# Substitutions in a minibinder against an Oscillospiraceae thioesterase superfamily protein

The target is a thioesterase superfamily protein from Oscillospiraceae, possibly a single domain of it.

Target sequence: MKLRPYSRRVYYYETDKMGIVHHSNYIRWFEEARVDLIEQAGLPFQLVEEEGLMTPVLSAECEYKLPFKFGDVFIVKAYIPDFGGARFSVTYEVYDQAGNLHCTGKTTHCFVDMDMRPVRIKKTHPHVYEVYDEICRSTEELYDE

Starting binder: DKLIDIYVYDGFLFFVFENEKGKRRSLAFYLGKLFDRKSLIEIMEDYRNMSYEEAKKLVKKKEKEILEYLENR

Modelled complex:
Amino acid sequence: MKLRPYSRRVYYYETDKMGIVHHSNYIRWFEEARVDLIEQAGLPFQLVEEEGLMTPVLSAECEYKLPFKFGDVFIVKAYIPDFGGARFSVTYEVYDQAGNLHCTGKTTHCFVDMDMRPVRIKKTHPHVYEVYDEICRSTEELYDE
Amino acid sequence: DKLIDIYVYDGFLFFVFENEKGKRRSLAFYLGKLFDRKSLIEIMEDYRNMSYEEAKKLVKKKEKEILEYLENR
Repeated sequence: MKLRPYSRRVYYYETDKMGIVHHSNYIRWFEEARVDLIEQAGLPFQLVEEEGLMTPVLSAECEYKLPFKFGDVFIVKAYIPDFGGARFSVTYEVYDQAGNLHCTGKTTHCFVDMDMRPVRIKKTHPHVYEVYDEICRSTEELYDE
Repeated sequence: DKLIDIYVYDGFLFFVFENEKGKRRSLAFYLGKLFDRKSLIEIMEDYRNMSYEEAKKLVKKKEKEILEYLENR
């Protein structure tokens, strides 16, 4: 796969009065990048919801190395280093435009139906399974360098 | 690393740690129905002096508990 990292400018409301991004916003950036990754790989968010499938976040980790401020552009490389059809994790690397690493993170997930019951998607949603499996297998070549 | 903050955000309980150089990192787990069973004050008192390594183990434990809860309801 040859995907593009998620990128946008920091919004004003994400910053404090000193113009510094509060660390809680990084979790929201992770979500944006995760959704973008899956959509680029062939699964629009709306299509997955229409299939009755959700992927709640169970836990999060973040390491803050350098701050972002209002007007900065951030770039998120998201990866799915492990996937088993019932659970997966996503790792994140957040860069500035100069290539400096500002933040790393990880979220963990499971697949559930609309009643929040865990599902194993290999049999029930084979097309979803195949996309997540391909992202996982393509980790070393997921983005252009 | 020293624990410098504990807070709830978007249904998650966050732990923020800071090392001697001022570098920060955080860990979080989803509270879900566990929050309904225990007051926030009680949760914060239980974890107030936790080390980073203890927090990592706790987050893993809570992940498993949430998954087991979802599977057994």

All structures and effects on binding described here are computed predictions, not measurements.

## I66M, L67E and L70W

Our calculations indicate that this mutant disfavors complex formation. In the binder's second helix, W70 reaches beyond target P118 to P56, L58, C110, V112 and M116, while M66, like the isoleucine, only grazes target L58. E67 gains a salt bridge to target R87 but leaves C110, and binder R73 loses its hydrogen bond to the target D115 backbone. A charge beside nonpolar L58 may cost more than the added packing returns.

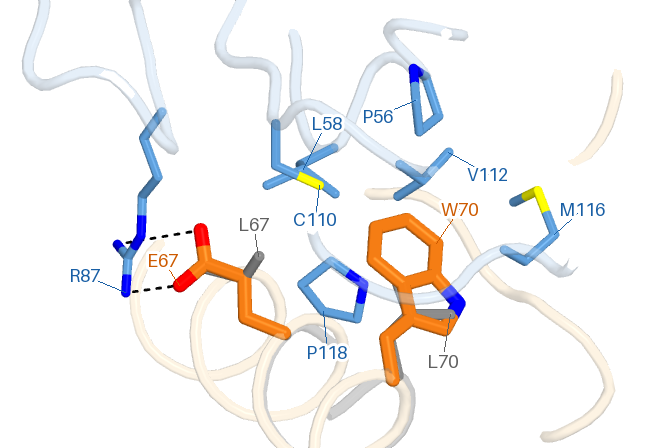
L70W and L67E near target L58, R87, C110 and P118, with old side chains gray, new ones orange and target residues blue. Dashes in these pictures mark polar contacts in a single prediction; the text counts only contacts that most of the models share.

## A28S, E71R and R73Q

This mutant is predicted to bind far more weakly than the baseline. Originally, A28 in the binder's third strand pairs with the target A60 backbone, E71 touches target P118, and terminal R73 holds target D115 and M116. The mutant has no reliable placement, so its contacts cannot be compared.

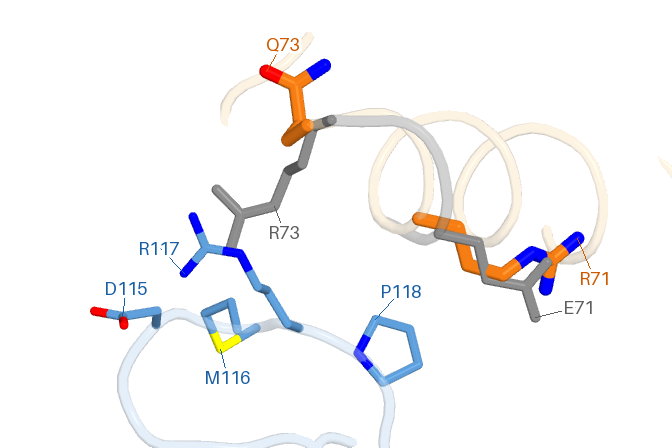
R73Q and E71R laid onto the earlier design's pose, near target D115, M116, R117 and P118.

## R24Q and L70M

In the modelled complex, this pair enhances affinity. Q24, in the third strand, keeps the backbone pairing with target Y64 and adds packing and a hydrogen bond to target H23, which binder Y7 stops bonding to. M70 rests on target P118 as leucine did, and binder E63 gains contact with target L58. The compact amide plausibly suits the histidine, though either substitution could be responsible. This becomes the baseline.

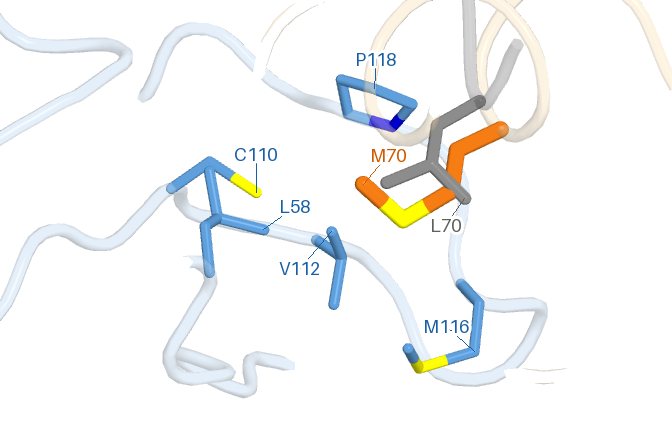
L70M near target L58, C110, V112, M116 and P118.

## K23W, R25Y and L67F

Predicted affinity decreases. W23 trades a hydrogen bond to the target K65 backbone for packing against that residue, and Y25 still lies against target E63 but without arginine's complementary charge. F67 exchanges target L58 for P118, suggesting that a ring sits differently in leucine's site.

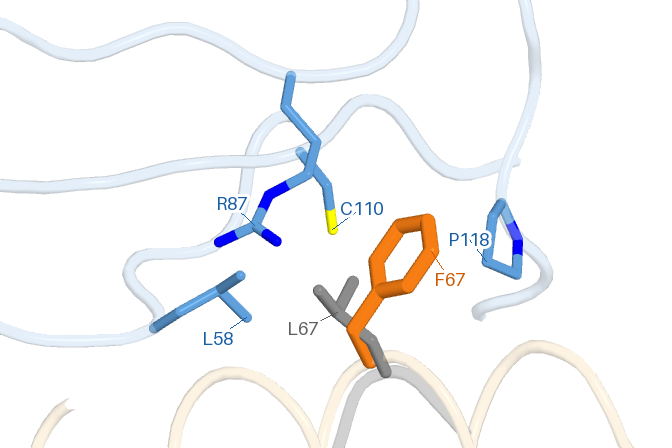
L67F near target L58, R87, C110 and P118.

## Q24Y, S26L and R73M

The computed verdict is strongly destabilizing for binding. Y24 leaves target H23 to lie against Y64, and binder Y7 takes H23 back. L26 adds packing against target H23 and C62 but cannot make serine's hydrogen bond to target Y64. M73 touches target M116 but gives up the bond to the D115 backbone. The added packing apparently fails to replace these polar contacts.

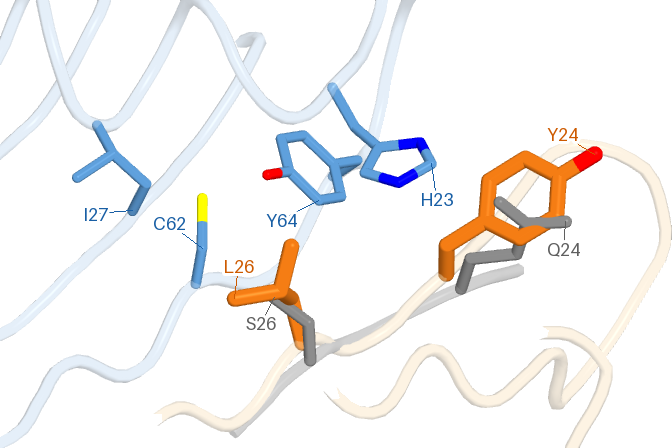
S26L and Q24Y near target H23, I27, C62 and Y64.

## F14M, L27V and E63F

The calculations strongly disfavor complex formation for this mutant. Binder E63, in the second helix, hydrogen-bonds to target S59 and T108 and forms a salt bridge with R87. Phenylalanine occupies the site but does none of this, probably the main loss. M14, in the second strand, also largely withdraws from target I27, while V27 keeps leucine's contact with target E61.

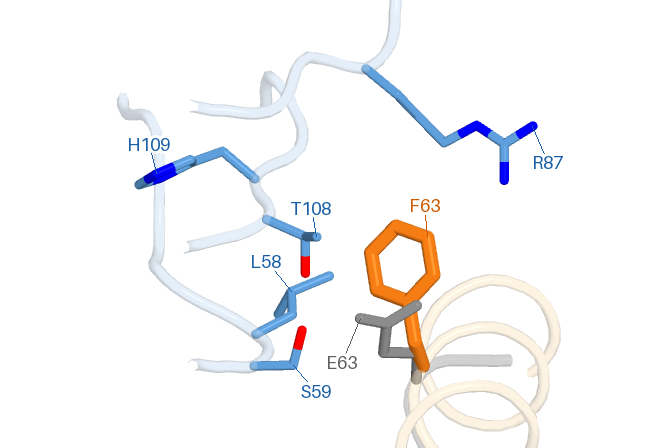
E63F near target L58, S59, R87 and T108.

## R25Q and F29Y

This mutant is a much weaker predicted binder than the baseline. Q25 still lies against target E63, and Y29, like the phenylalanine, only brushes target L58 and S59. Losing a positive charge beside glutamate may contribute, but the contacts do not explain so large a drop.

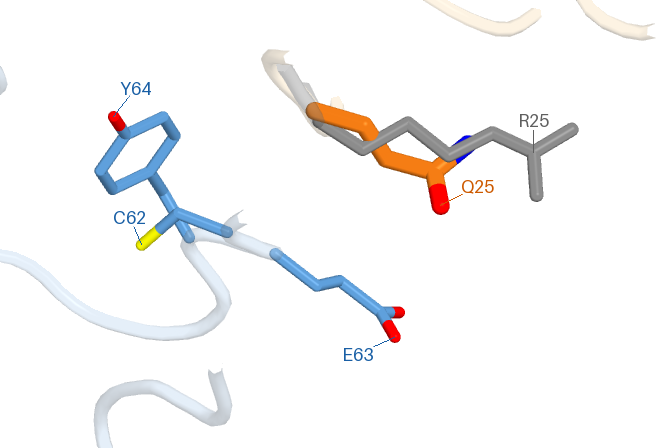
R25Q near target C62, E63 and Y64.

## K23S, E71K and R73Y

These substitutions reduce modelled affinity. S23 is apparently too short to reach the target K65 backbone, while K71 keeps the contact with target P118. Y73 only skims target R117, losing arginine's hydrogen bonds to the D115 and R117 backbone. The binder's end thus seems less well anchored.

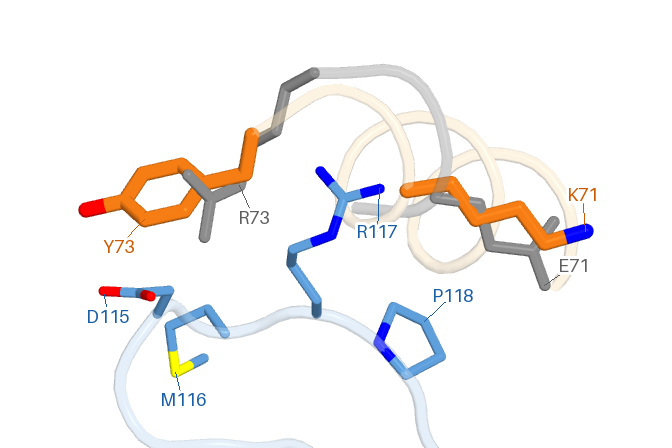
R73Y and E71K near target D115, M116, R117 and P118.

## F14M, R25K and E71D

Computed affinity falls. K25 and D71 retain their predecessors' charges and contacts, with target E63 and P118 respectively. M14 again loosens the contact with target I27, and binder E63, though unchanged, loses its salt bridge to target R87. Either loss could matter.

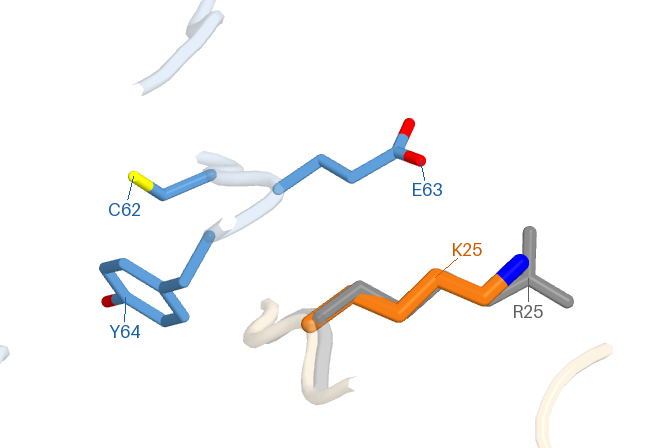
R25K near target C62, E63 and Y64.

## L27F and R73Y

The prediction for this pair is severe destabilization of binding. F27 touches target E61 as leucine did, but Y73 has no lasting hold on the target's D115–R117 loop. Binder E63 also loses its bonds to target S59 and R87, so the disturbance seems to extend along the second helix.

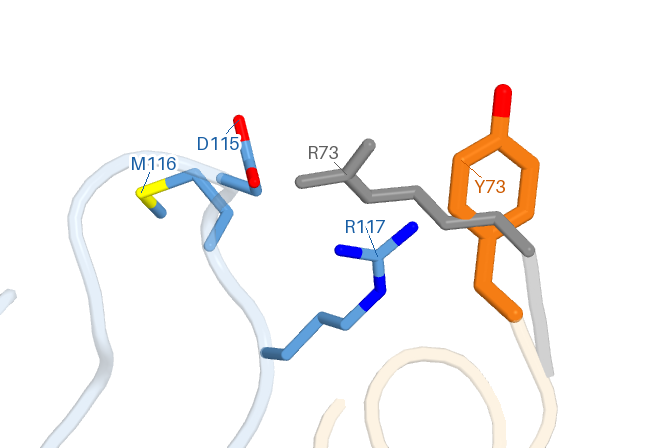
R73Y near target D115, M116 and R117.

## Y9K, V16I and Y30R

Our calculations indicate that this mutant favors complex formation. K9, in the first strand, gives up tyrosine's contacts with target R28 and hydrogen-bonds to target S24, while neighboring binder D10 gains a salt bridge to R28. R30 keeps the backbone pairing with target L58, adds packing against it, and bonds to the target V57 backbone, plausibly securing that end of the paired strands. I16, like valine, only grazes target H23. All three carry forward.

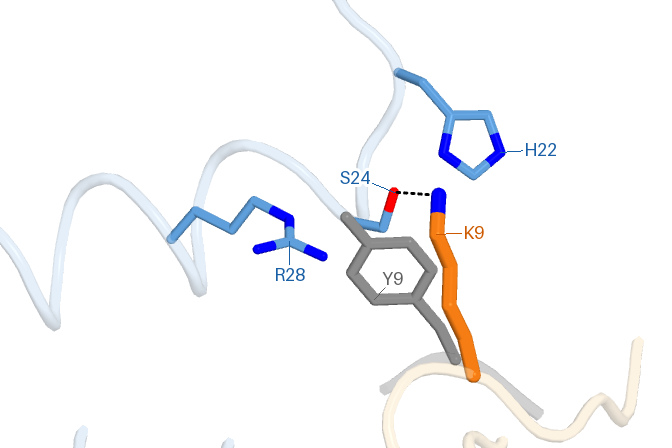
Y9K near target H22, S24 and R28.

## Y52W, L67I and M70F

Predicted binding is about the same as the baseline's. In the second helix, W52 makes fuller contact with target E61, and F70 adds target C110 and M116 to methionine's V112 and P118. However, I67 leaves target C110, and binder R73 loses a bond to the target M116 backbone. Gains and losses may cancel, and the baseline stays.

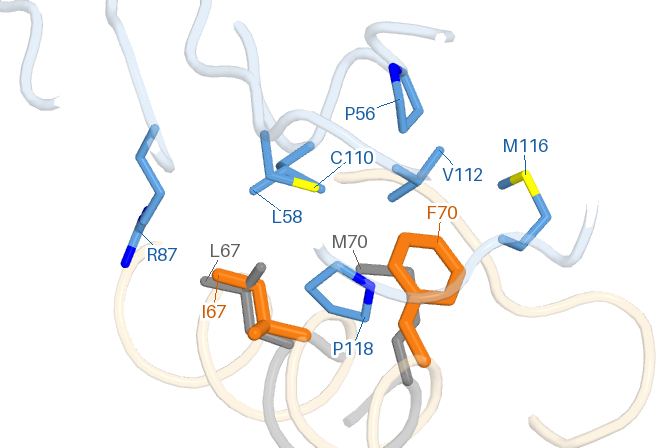
M70F and L67I near target L58, R87, C110, V112, M116 and P118.

## R30Q, E63R and L67F

In the modelled complex, these substitutions sharply reduce affinity. R63 keeps a hydrogen bond to target S59 but loses those to T108 and the salt bridge to R87, and a positive charge is probably unwelcome near that arginine. Q30 drops the bond to the target V57 backbone, F67 again abandons target L58, and binder R73 loses its bond to target M116.

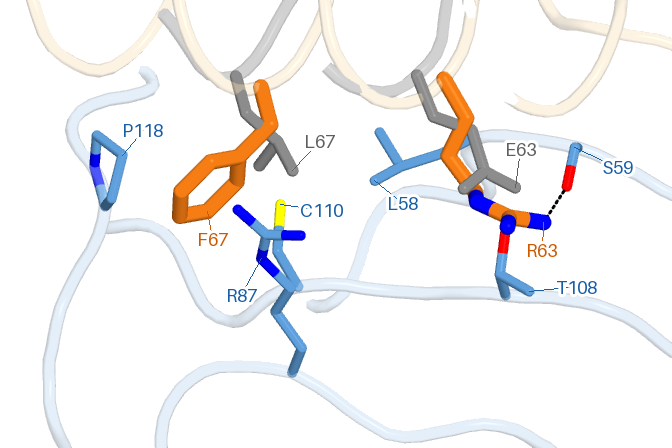
E63R and L67F near target L58, S59, R87, T108 and C110.

## L3I, R48K and E71R

Predicted affinity increases. Positions 3 and 48, in the first strand and first helix, have no persistent target contact before or after, and R71 touches target P118 as glutamate did. Binder K9 and F14 actually lose packing against target S24 and I27, and binder D10 loses its salt bridge, so contacts do not explain the gain. This is the new baseline, which suggests that E71R alone did not cause the earlier collapse with A28S and R73Q.

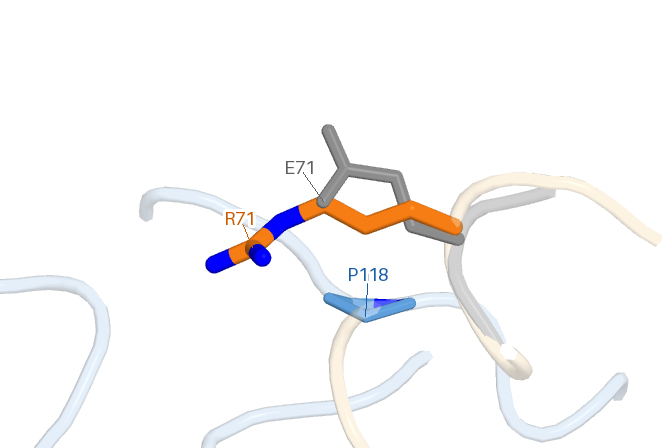
E71R beside target P118.

## Q24L, M70L and R73Y

The computed verdict is heavily destabilizing, with no dependable binding pose. In the baseline, Q24 pairs with target Y64, M70 rests on target P118, and R73 bonds to the target backbone from D115 to R117. Since the starting design accommodates L70, the other two substitutions are likelier causes.

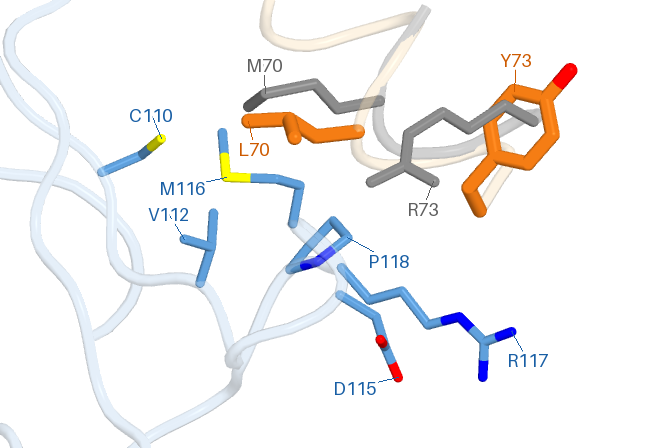
M70L and R73Y near target V112, D115, M116, R117 and P118.

## K23L, F35I and I66L

The calculations favor complex formation for this mutant. L23 loses the hydrogen bond to the target K65 backbone and only brushes Y64 and K65. Loop position 35 still has no steady target contact, and L66 grazes target L58 as isoleucine did. Binder D10 regains its salt bridge to target R28, and binder K9 its packing against S24, so the benefit may be indirect. All three join the baseline.

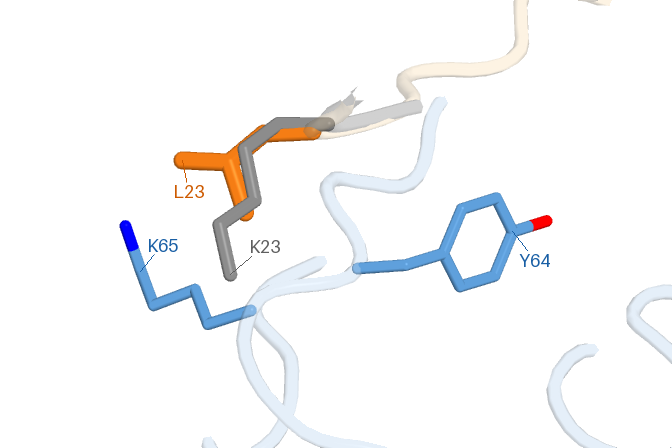
K23L near target Y64 and K65.

## M50L, K64R and Y69W

This mutant is predicted to bind much like the baseline, which is retained. None of these positions, in the second helix and the loop before it, holds a target contact with either side chain. Binder E63 gains packing against target T108, while binder D10 loses its salt bridge.

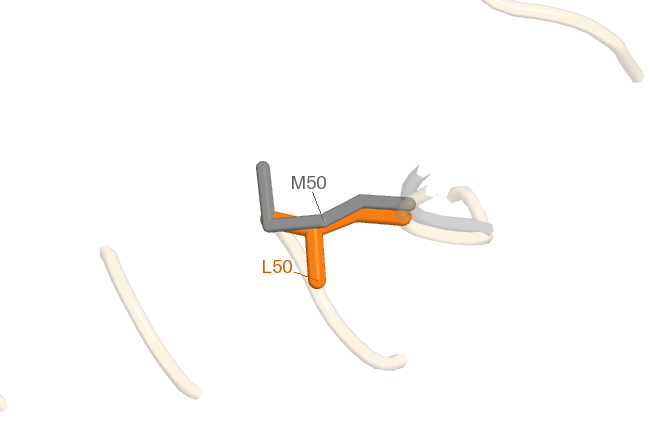
M50L, with no target residue close enough to be drawn.

## Y7F, M44R and L67I

These substitutions are roughly neutral for modelled affinity. F7 makes fuller contact with target H22 than tyrosine did, and position 44, in the first helix, remains out of contact. I67 keeps target L58 and R87 but leaves C110, while binder F14 and M70 gain target S24 and V112. Isoleucine again seems tolerable at 67, and the baseline stays.

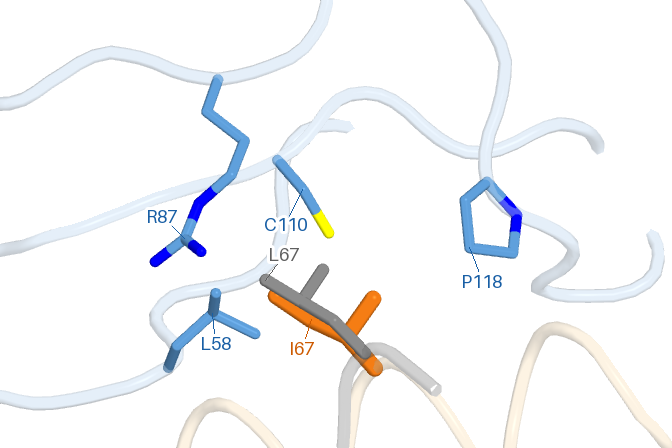
L67I near target L58, R87, C110 and P118.

## F15Y and Y69W

Computed affinity decreases. Neither position contacts the target steadily before or after, leaving the drop unexplained. Y69W also appeared in a neutral mutant, which tentatively points to the new hydroxyl at 15, in the second strand.

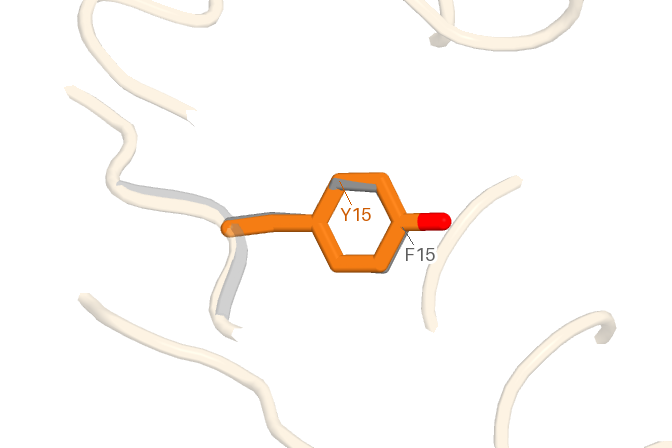
F15Y, with no target residue close enough to be drawn.

## The best design

The best design is the baseline established by K23L, F35I and I66L, which also carries L3I, Y9K, V16I, R24Q, Y30R, R48K, L70M and E71R. It is predicted to bind far better than the start, with a confidently modelled interface.

Final binder: DKIIDIYVKDGFLFFIFENEKGLQRSLAFRLGKLIDRKSLIEIMEDYKNMSYEEAKKLVKKKEKELLEYMRNR

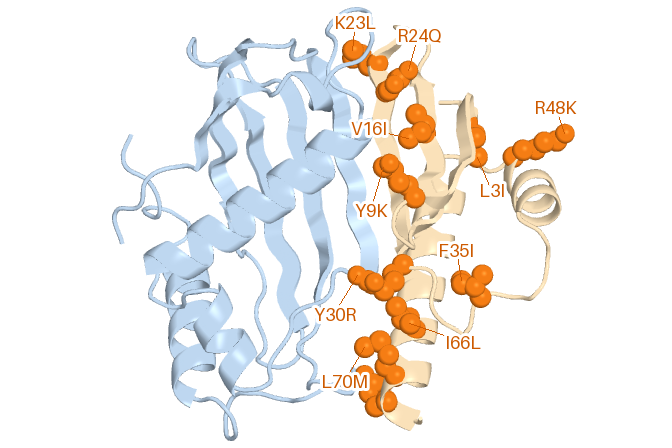
The final complex, with the target pale blue, the binder pale orange and side chains that differ from the start as orange spheres.

## What this target wants

Every mutant combines substitutions, so preferences at single positions are inferences. The predictions favor a strand whose backbone, at binder positions 24, 26, 28 and 30, pairs with target Y64, C62, A60 and L58. Its favored side chains are polar: Q24 for target H23, S26 for target Y64, and R30 for the target V57 backbone. Between them, R25 and L27 lie against target E63 and E61, and every mutant replacing either fares worse. Nearby, binder F12 and F14 supply nonpolar contacts to target V57 and I27, while K9 and D10 meet target S24 and R28.

Along the second helix, the predictions favor glutamate at 63 for target S59, T108 and R87, leucine or isoleucine at 67 against target L58, and methionine or perhaps phenylalanine at 70 over target P118. Terminal R73 bonds to the backbone around target D115, and no mutant replacing it holds its predicted affinity.

The predictions argue against removing the acid at 63, putting a ring or charge at 67, or exchanging the hydrogen-bonding side chains at 24, 26 and 73 for hydrophobic bulk. Broader packing alone does not reliably improve predicted binding to this target.